# Mutating a nanobody against a Desulfurobacteriaceae nucleotidyltransferase domain protein

The target is a polymerase beta nucleotidyltransferase domain-containing protein from Desulfurobacteriaceae, possibly just one domain of it: MPLDLSIDREKEERFLEELRRIVLDLLNGKDCKVFLFGSRARGDYRRSSDADIAVEGLSEEEFKRFKRSLDELVEESFIPFTVDVVDLSRASDSLKEVVLKEGIEWK

The starting binder is a nanobody: QVQLVESGGGLVQPGGRLRLSCAASGFTLIIIIMQWYRQSPGTERELVAAIALSGDLTDYGDSVKGRFTISRDNAKTTVYLEMNSLKPEDTATYYCSAKVIRTEYWGRGTQVTVSS

Modelled complex:
Amino acid sequence: MPLDLSIDREKEERFLEELRRIVLDLLNGKDCKVFLFGSRARGDYRRSSDADIAVEGLSEEEFKRFKRSLDELVEESFIPFTVDVVDLSRASDSLKEVVLKEGIEWK
Amino acid sequence: QVQLVESGGGLVQPGGRLRLSCAASGFTLIIIIMQWYRQSPGTERELVAAIALSGDLTDYGDSVKGRFTISRDNAKTTVYLEMNSLKPEDTATYYCSAKVIRTEYWGRGTQVTVSS
């Protein structure tokens, strides 16, 4: 008899909303765009899946500061999964295409 | 200058209720977790409740679940603790704390006494 492994989707959505609020607070007042992409945007994630965030419109220095601050805040937060952040302004064409296809704008 | 100021403590009868408030000021970094702790003489400080930035993620000590409710108002940078069905065992100094990057700040505490 197979094990019925399930993810608590409501709780996972609450963690993702917490991440969204941290990201938007860090980028408050910046003229940029933010997207969730990857498995959590598609809805086919596992409990261990990263949350994939893309940011467009920051300078390289602004992005580095944002990434550093986000990493520290996530470490101290209730968020139980790893967060991966990419600089969309400097990303490959293939990654830009993925974000365009499946990204959810958080702005 | 960073400050956490608790208020709302006092003397109350068993079965009564109180609402604690903790106003935060002077923080330049976001406060990702706000918490209430309590301590009775001769005991270690224990977690009462914690609340995340969104307000949707909370945690409670086992002894207060179902009786206490934590909430926060980010516009006022204030956290609240609604305490219902108070028991003599809830008598303690209640401390507010705010967690930022690498640092946890504490208020001076407010006394709650549950006695007839």
């Amino acid at each position: 008899m197979p094990l019925d492994l399930s993810i608590d989707r409501e709780k996972e959505e609450r963690f993702l909303e917490e991440l969204r609020r941290i990201v938007l607070d860090l980028l408050n007042g910046k003229d940029c765009k933010v997207f969730l992409f990857g498995s959590r945007a598609r809805g086919d994630y596992r409990r261990s899946s990263d949350a994939d965030i893309a940011v467009e419109g920051l300078s390289e220095e602004e992005f580095k500061r944002f990434k550093r601050s986000l990493d520290e805040l996530v470490e101290e937060s209730f968020i139980p999964f790893t967060v991966d952040v990419v600089d969309l302004s400097r990303a490959s064409d293939s990654l830009k295409e993925v974000v365009l296809k499946e990204g959810i704008e958080w702005k | 200058q960073v400050q956490l100021v608790e208020s709302g403590g006092g003397l109350v009868q068993p079965g009564g209720r109180l609402r604690l408030s903790c106003a935060a000021s002077g923080f330049t970094l976001i406060i990702i977790i706000m918490q209430w702790y309590r301590q009775s003489p001769g005991t270690e400080r224990e977690l009462v409740a914690a609340i995340a930035l969104s307000g949707d993620l909370t945690d409670y000590g086992d002894s207060v679940k179902g009786r206490f409710t934590i909430s926060r108002d980010n516009a006022k940078t204030t956290v609240y603790l609604e305490m219902n069905s108070l028991k003599p065992e809830d008598t303690a100094t209640y401390y507010c704390s705010a967690k930022v990057i690498r640092t946890e700040y504490w208020g001076r505490g407010t006394q709650v006494t549950v006695s007839s």

The site spans two helical stretches of the target, R14 to L26 and S69 to E76, plus loop residues S77 and F78. It mixes hydrophobic side chains (F15, I22, L26, L73, F78) with charged, mostly acidic ones. Numbering is sequential along each chain and follows no antibody scheme.

Every structure and binding outcome here is computed, and none is measured. Each trial mutates the baseline, the best design so far.

Trial 1. All told, the I30->H variant is predicted to bind more weakly than the starting baseline. In the binder's CDR1, isoleucine rests against target D25 and L73. The histidine variant has no reliable pose, so we can only infer that a polar ring suits this spot less well.

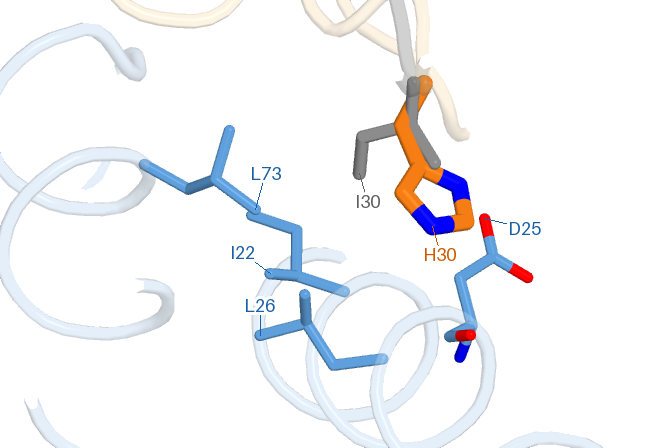
I30->H near target I22, D25, L26 and L73, with the old side chain gray, the new one orange and target residues blue. Throughout, dashed lines are the polar contacts of just the one model drawn; only those that persist from model to model count as bonds in the text.

Trial 2. The binder bearing R102->G is predicted to engage the target about as tightly as the baseline does. This CDR3 position trades a salt bridge with target E72 for a backbone hydrogen bond to target E76, suggesting the bridge is dispensable. The baseline keeps its arginine.

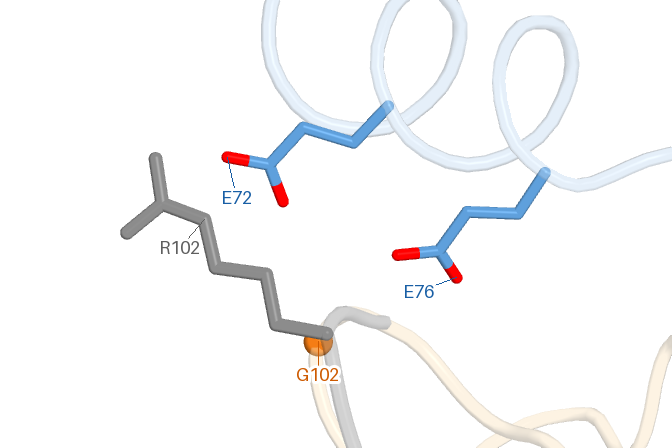
R102->G beside target E72 and E76.

Trial 3. Set against the baseline, A52->G/L57->V shows superior predicted binding. Both CDR2 side chains shrink. Alanine packs against target F78, whereas glycine only grazes F78 and E18. Valine keeps leucine's contacts with target R14, F15 and F78 but lets go of E18. The loop may settle more comfortably with less bulk, though neither mutation can be credited alone. Both enter the baseline.

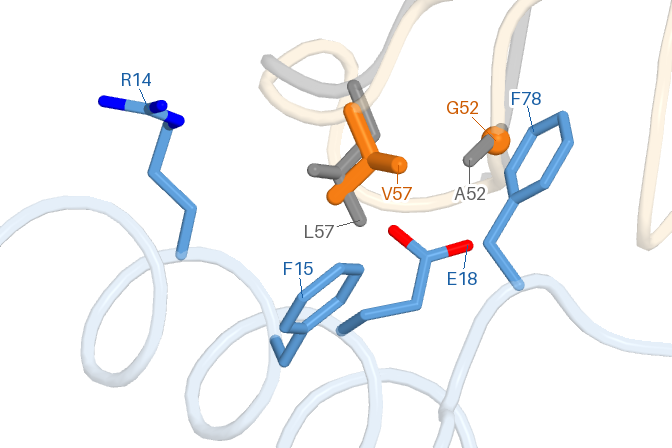
A52->G/L57->V with target R14, F15, E18 and F78.

Trial 4. The S54->H change badly hurts predicted binding. This CDR2 serine lies against target E17 and E18, and hydrogen-bonds to E18 through both backbone and side chain. With histidine, the binder cannot be placed with confidence. A ring probably cannot reproduce the small hydroxyl's close fit.

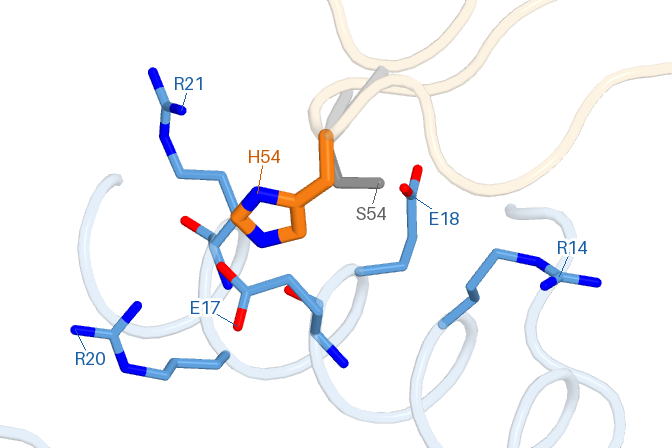
S54->H overlaid on the baseline's pose, near target E17, E18 and R21.

Trial 5. Judged against the current baseline, the R102->G variant's predicted hold is firmer. The salt bridge to target E72 goes again, and glycine now just brushes target E76. These contacts don't explain the gain, though the CDR2 background has changed since trial 2. G102 is carried forward.

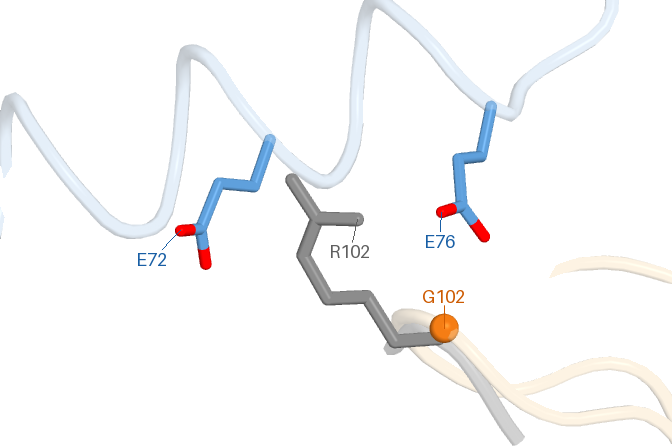
R102->G with target E72 and E76.

Trial 6. The G52->V variant is predicted to bind far more weakly. Glycine sits just within reach of target E18 and F78, and adding valine's branched side chain leaves no dependable pose. What looks like a gap to fill may be clearance the loop needs.

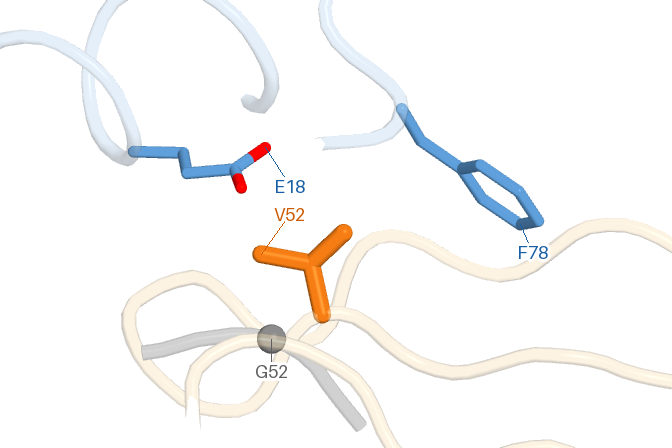
G52->V next to target E18 and F78.

Trial 7. With I51->P, the binder is expected to engage the target much less tightly. This CDR2 isoleucine makes only glancing contact with target F78, and the proline variant has no trustworthy pose. Proline restricts the backbone and removes its NH, so the cost may lie in the binder's own shape.

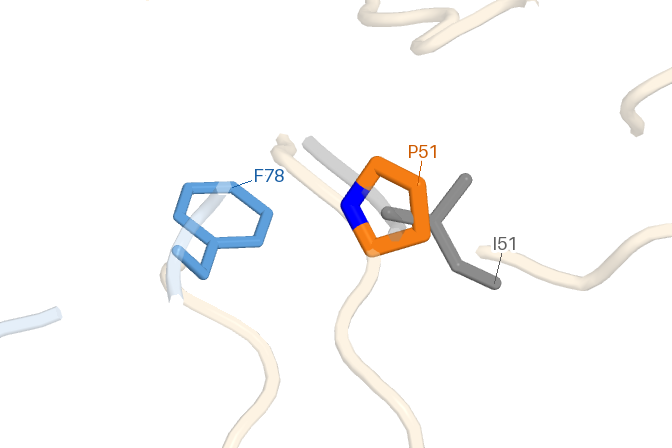
I51->P overlaid on the baseline's pose, near target F78.

Trial 8. Next to the baseline, I51->E/G102->N has far inferior predicted binding. The original residues only skim target F78 and E76, respectively, yet the variant finds no convincing pose. Position 51 usually faces a nanobody's core, where a charge would be costly, but the two mutations' effects can't be separated.

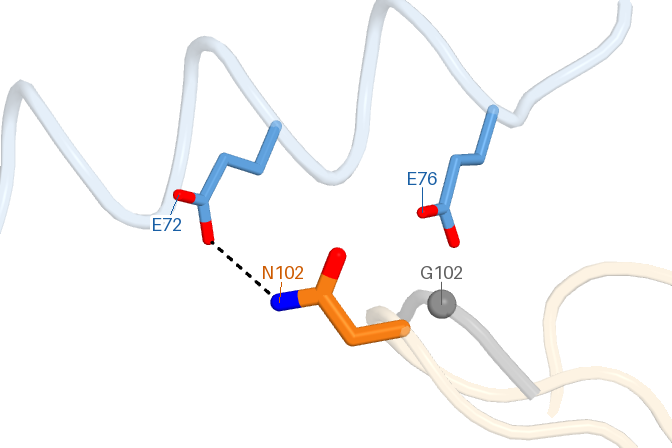
The G102->N mutation beside target E72 and E76.

Trial 9. The L53->D change sharply reduces predicted binding. In CDR2, leucine packs against target R21 and I22 while its backbone hydrogen-bonds to target E18. The aspartate variant's placement is uncertain. Although aspartate could in principle pair with R21, it likely forfeits hydrophobic packing and brings negative charge close to E18.

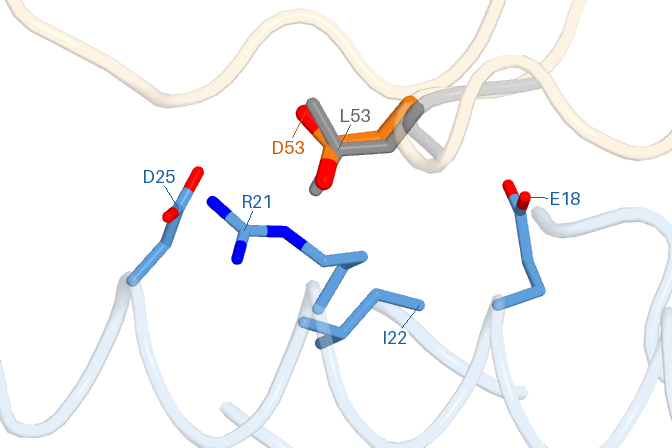
L53->D overlaid on the baseline's pose, among target E18, R21, I22 and D25.

Trial 10. The D56->L variant's predicted hold is firmer than the baseline's. Aspartate at this CDR2 position leans on target R14 alone, while leucine reaches E17 too. Charged residues have hydrocarbon stems, and leucine plausibly packs along these while removing a negative charge near E17. L56 joins the baseline.

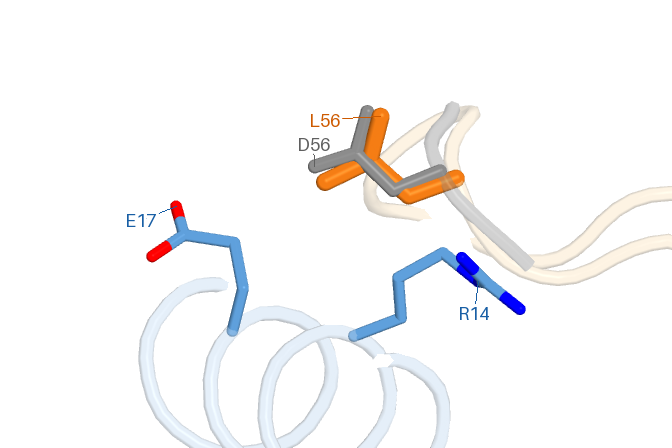
D56->L with target R14 and E17.

Trial 11. Overall, I30->W/G52->K is predicted to bind much more weakly. In this baseline, I30 packs against target D25 and L26, and G52 lightly touches target E18 and F78. The variant has no reliable pose. Crowding is plausible at either position, and trial 6 casts suspicion on 52, but neither mutation is tested alone.

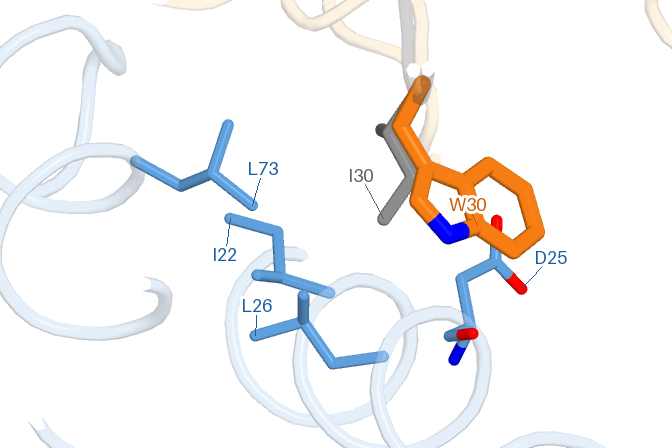
I30->W overlaid on the baseline's pose, near target I22, D25, L26 and L73.

Trial 12. The binder bearing V57->I is expected to engage the target about as tightly as the baseline does. Isoleucine keeps valine's packing on target R14, F15 and F78 and adds E18. Either branched hydrophobic residue seems adequate, and valine stays.

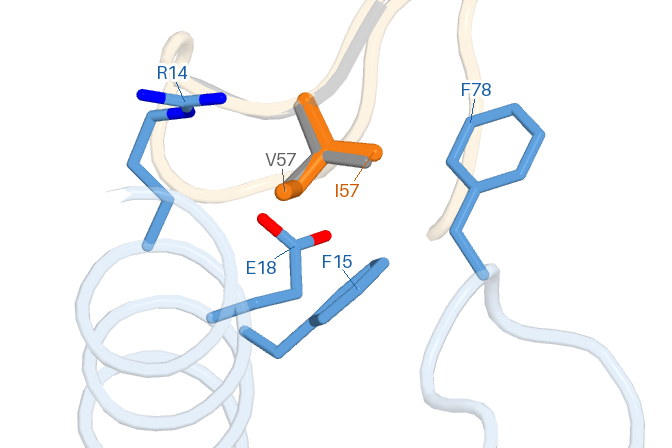
V57->I with target R14, F15, E18 and F78.

Trial 13. Set against the baseline, S54->Y shows far inferior predicted binding. Tyrosine keeps the backbone hydrogen bond to target E18, packs on E18, R21, I22 and D25, and hydrogen-bonds to D25 and the R21 backbone. However, serine's side-chain bond to E18 and its contact with E17 vanish. CDR1 is affected too: binder I30 loses target D25 and L26, and binder I32 trades target I22 for E76. The new contacts apparently cannot make up for those displaced.

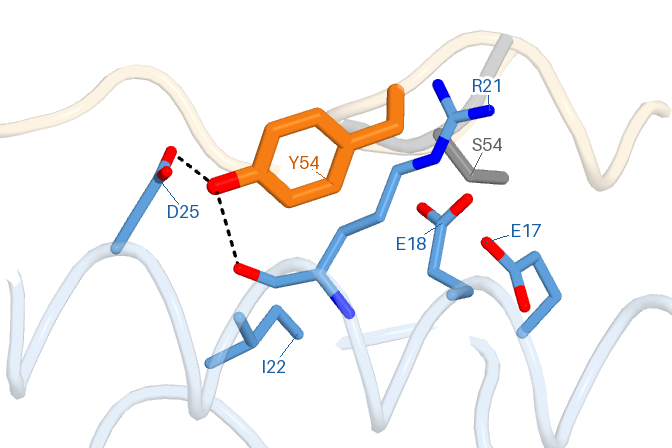
S54->Y among target E17, E18, R21, I22 and D25.

Trial 14. The S54->Q change greatly weakens predicted binding. Glutamine can donate hydrogen bonds, as serine does to target E18, but the variant has no credible pose. Together with histidine and tyrosine, this suggests that the polar group must sit on a short side chain.

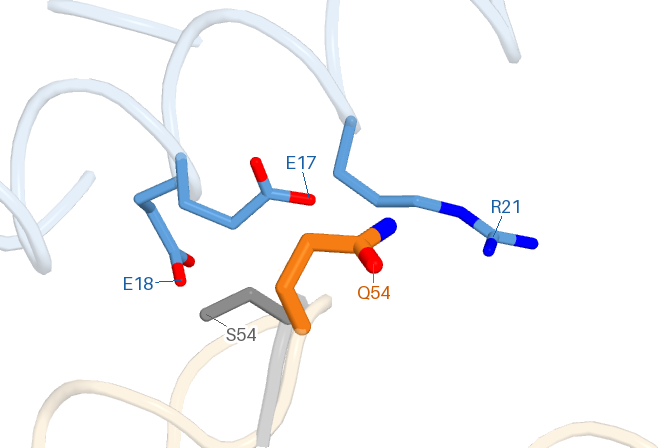
S54->Q overlaid on the baseline's pose, near target E17, E18 and R21.

Trial 15. Judged against the baseline, the I30->A variant's predicted hold is much looser. Isoleucine packs against target D25 and L26, whereas alanine hardly reaches D25 and misses L26. A single methyl group seems too small to cover this patch.

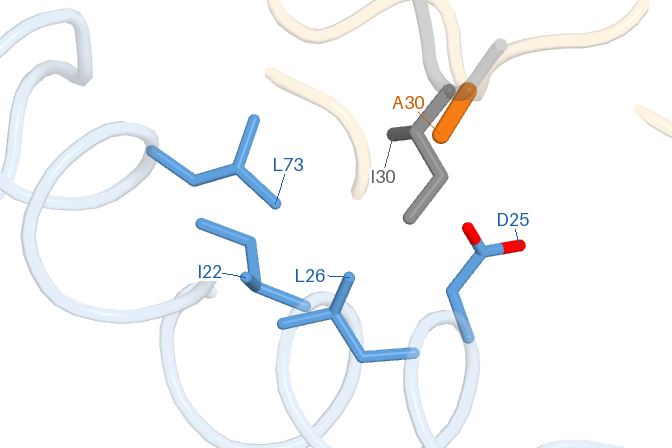
I30->A with target I22, D25, L26 and L73.

Trial 16. On the current baseline, I30->H is predicted to bind far more weakly. Histidine preserves the packing on target D25 and L26 and adds a hydrogen bond to D25, but binder I32 loses target I22. As trial 1 suggests, a polar ring seems a poor substitute for isoleucine's nonpolar shape.

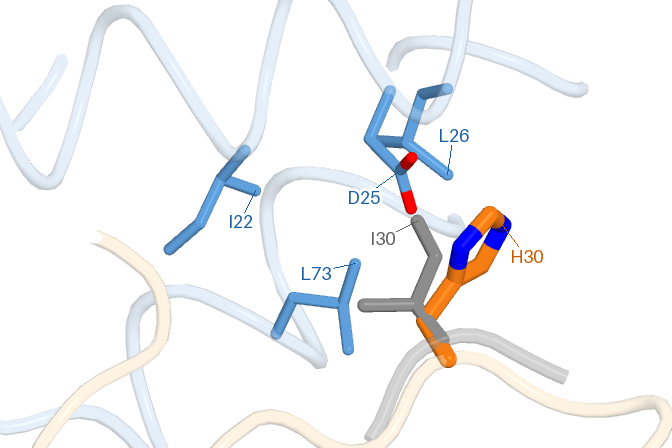
I30->H with target I22, D25, L26 and L73.

Trial 17. With G52->E, the binder is expected to engage the target much less tightly. Where glycine makes only faint contact, glutamate packs against target E18, S77 and F78 and hydrogen-bonds to the F78 backbone. Binder D59 also gains contact with F78. But the new carboxylate lies close to the like-charged E18. Repulsion probably contributes, and since uncharged valine also fares poorly, so may bulk.

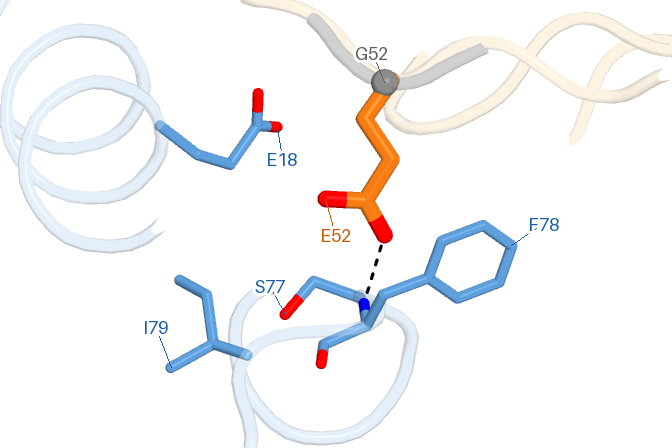
G52->E among target E18, S77, F78 and I79.

The best design overall comes from trial 10 and carries A52->G/D56->L/L57->V/R102->G. Its modelled interface is confident, and its predicted binding is far stronger than that of the starting design.

Its sequence is: QVQLVESGGGLVQPGGRLRLSCAASGFTLIIIIMQWYRQSPGTERELVAAIGLSGLVTDYGDSVKGRFTISRDNAKTTVYLEMNSLKPEDTATYYCSAKVIGTEYWGRGTQVTVSS

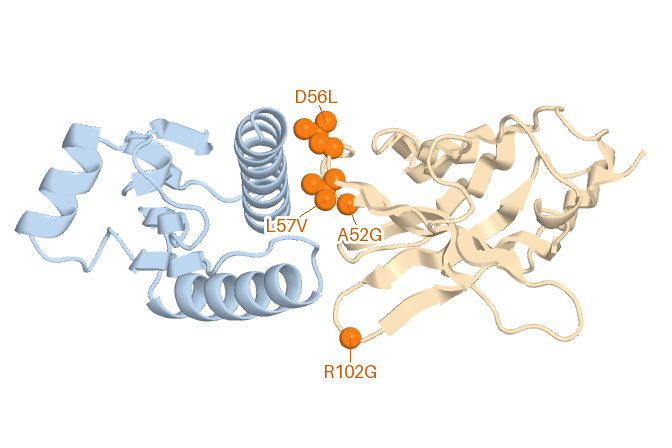
The final complex, with the target pale blue, the binder pale orange and side chains that differ from the start shown as orange spheres.

So what does this target want? The predictions favor hydrophobic coverage around a precise polar anchor at target E18, which takes hydrogen bonds from the backbones of binder L53 and S54 and from the serine hydroxyl. Position 54 prefers serine to every larger residue tried. Around it, the binder does well with isoleucine at 30 against target D25 and L26, leucine at 53 against R21 and I22, leucine at 56 along R14 and E17, and valine or isoleucine at 57 against R14, F15 and F78.

Other binder contacts go untested: I32 with target I22, L73 and S77; I33 and A50 with F78; K99 with E76; and I101 with E72 and L73.

The predictions also favor keeping binder position 52 tiny, leaving I51 alone, and using glycine at 102, where no salt bridge is needed. They argue against acidic residues near target E18, bulk at binder positions 52 and 54, and a small or polar residue at 30, even when a substitution brings new hydrogen bonds.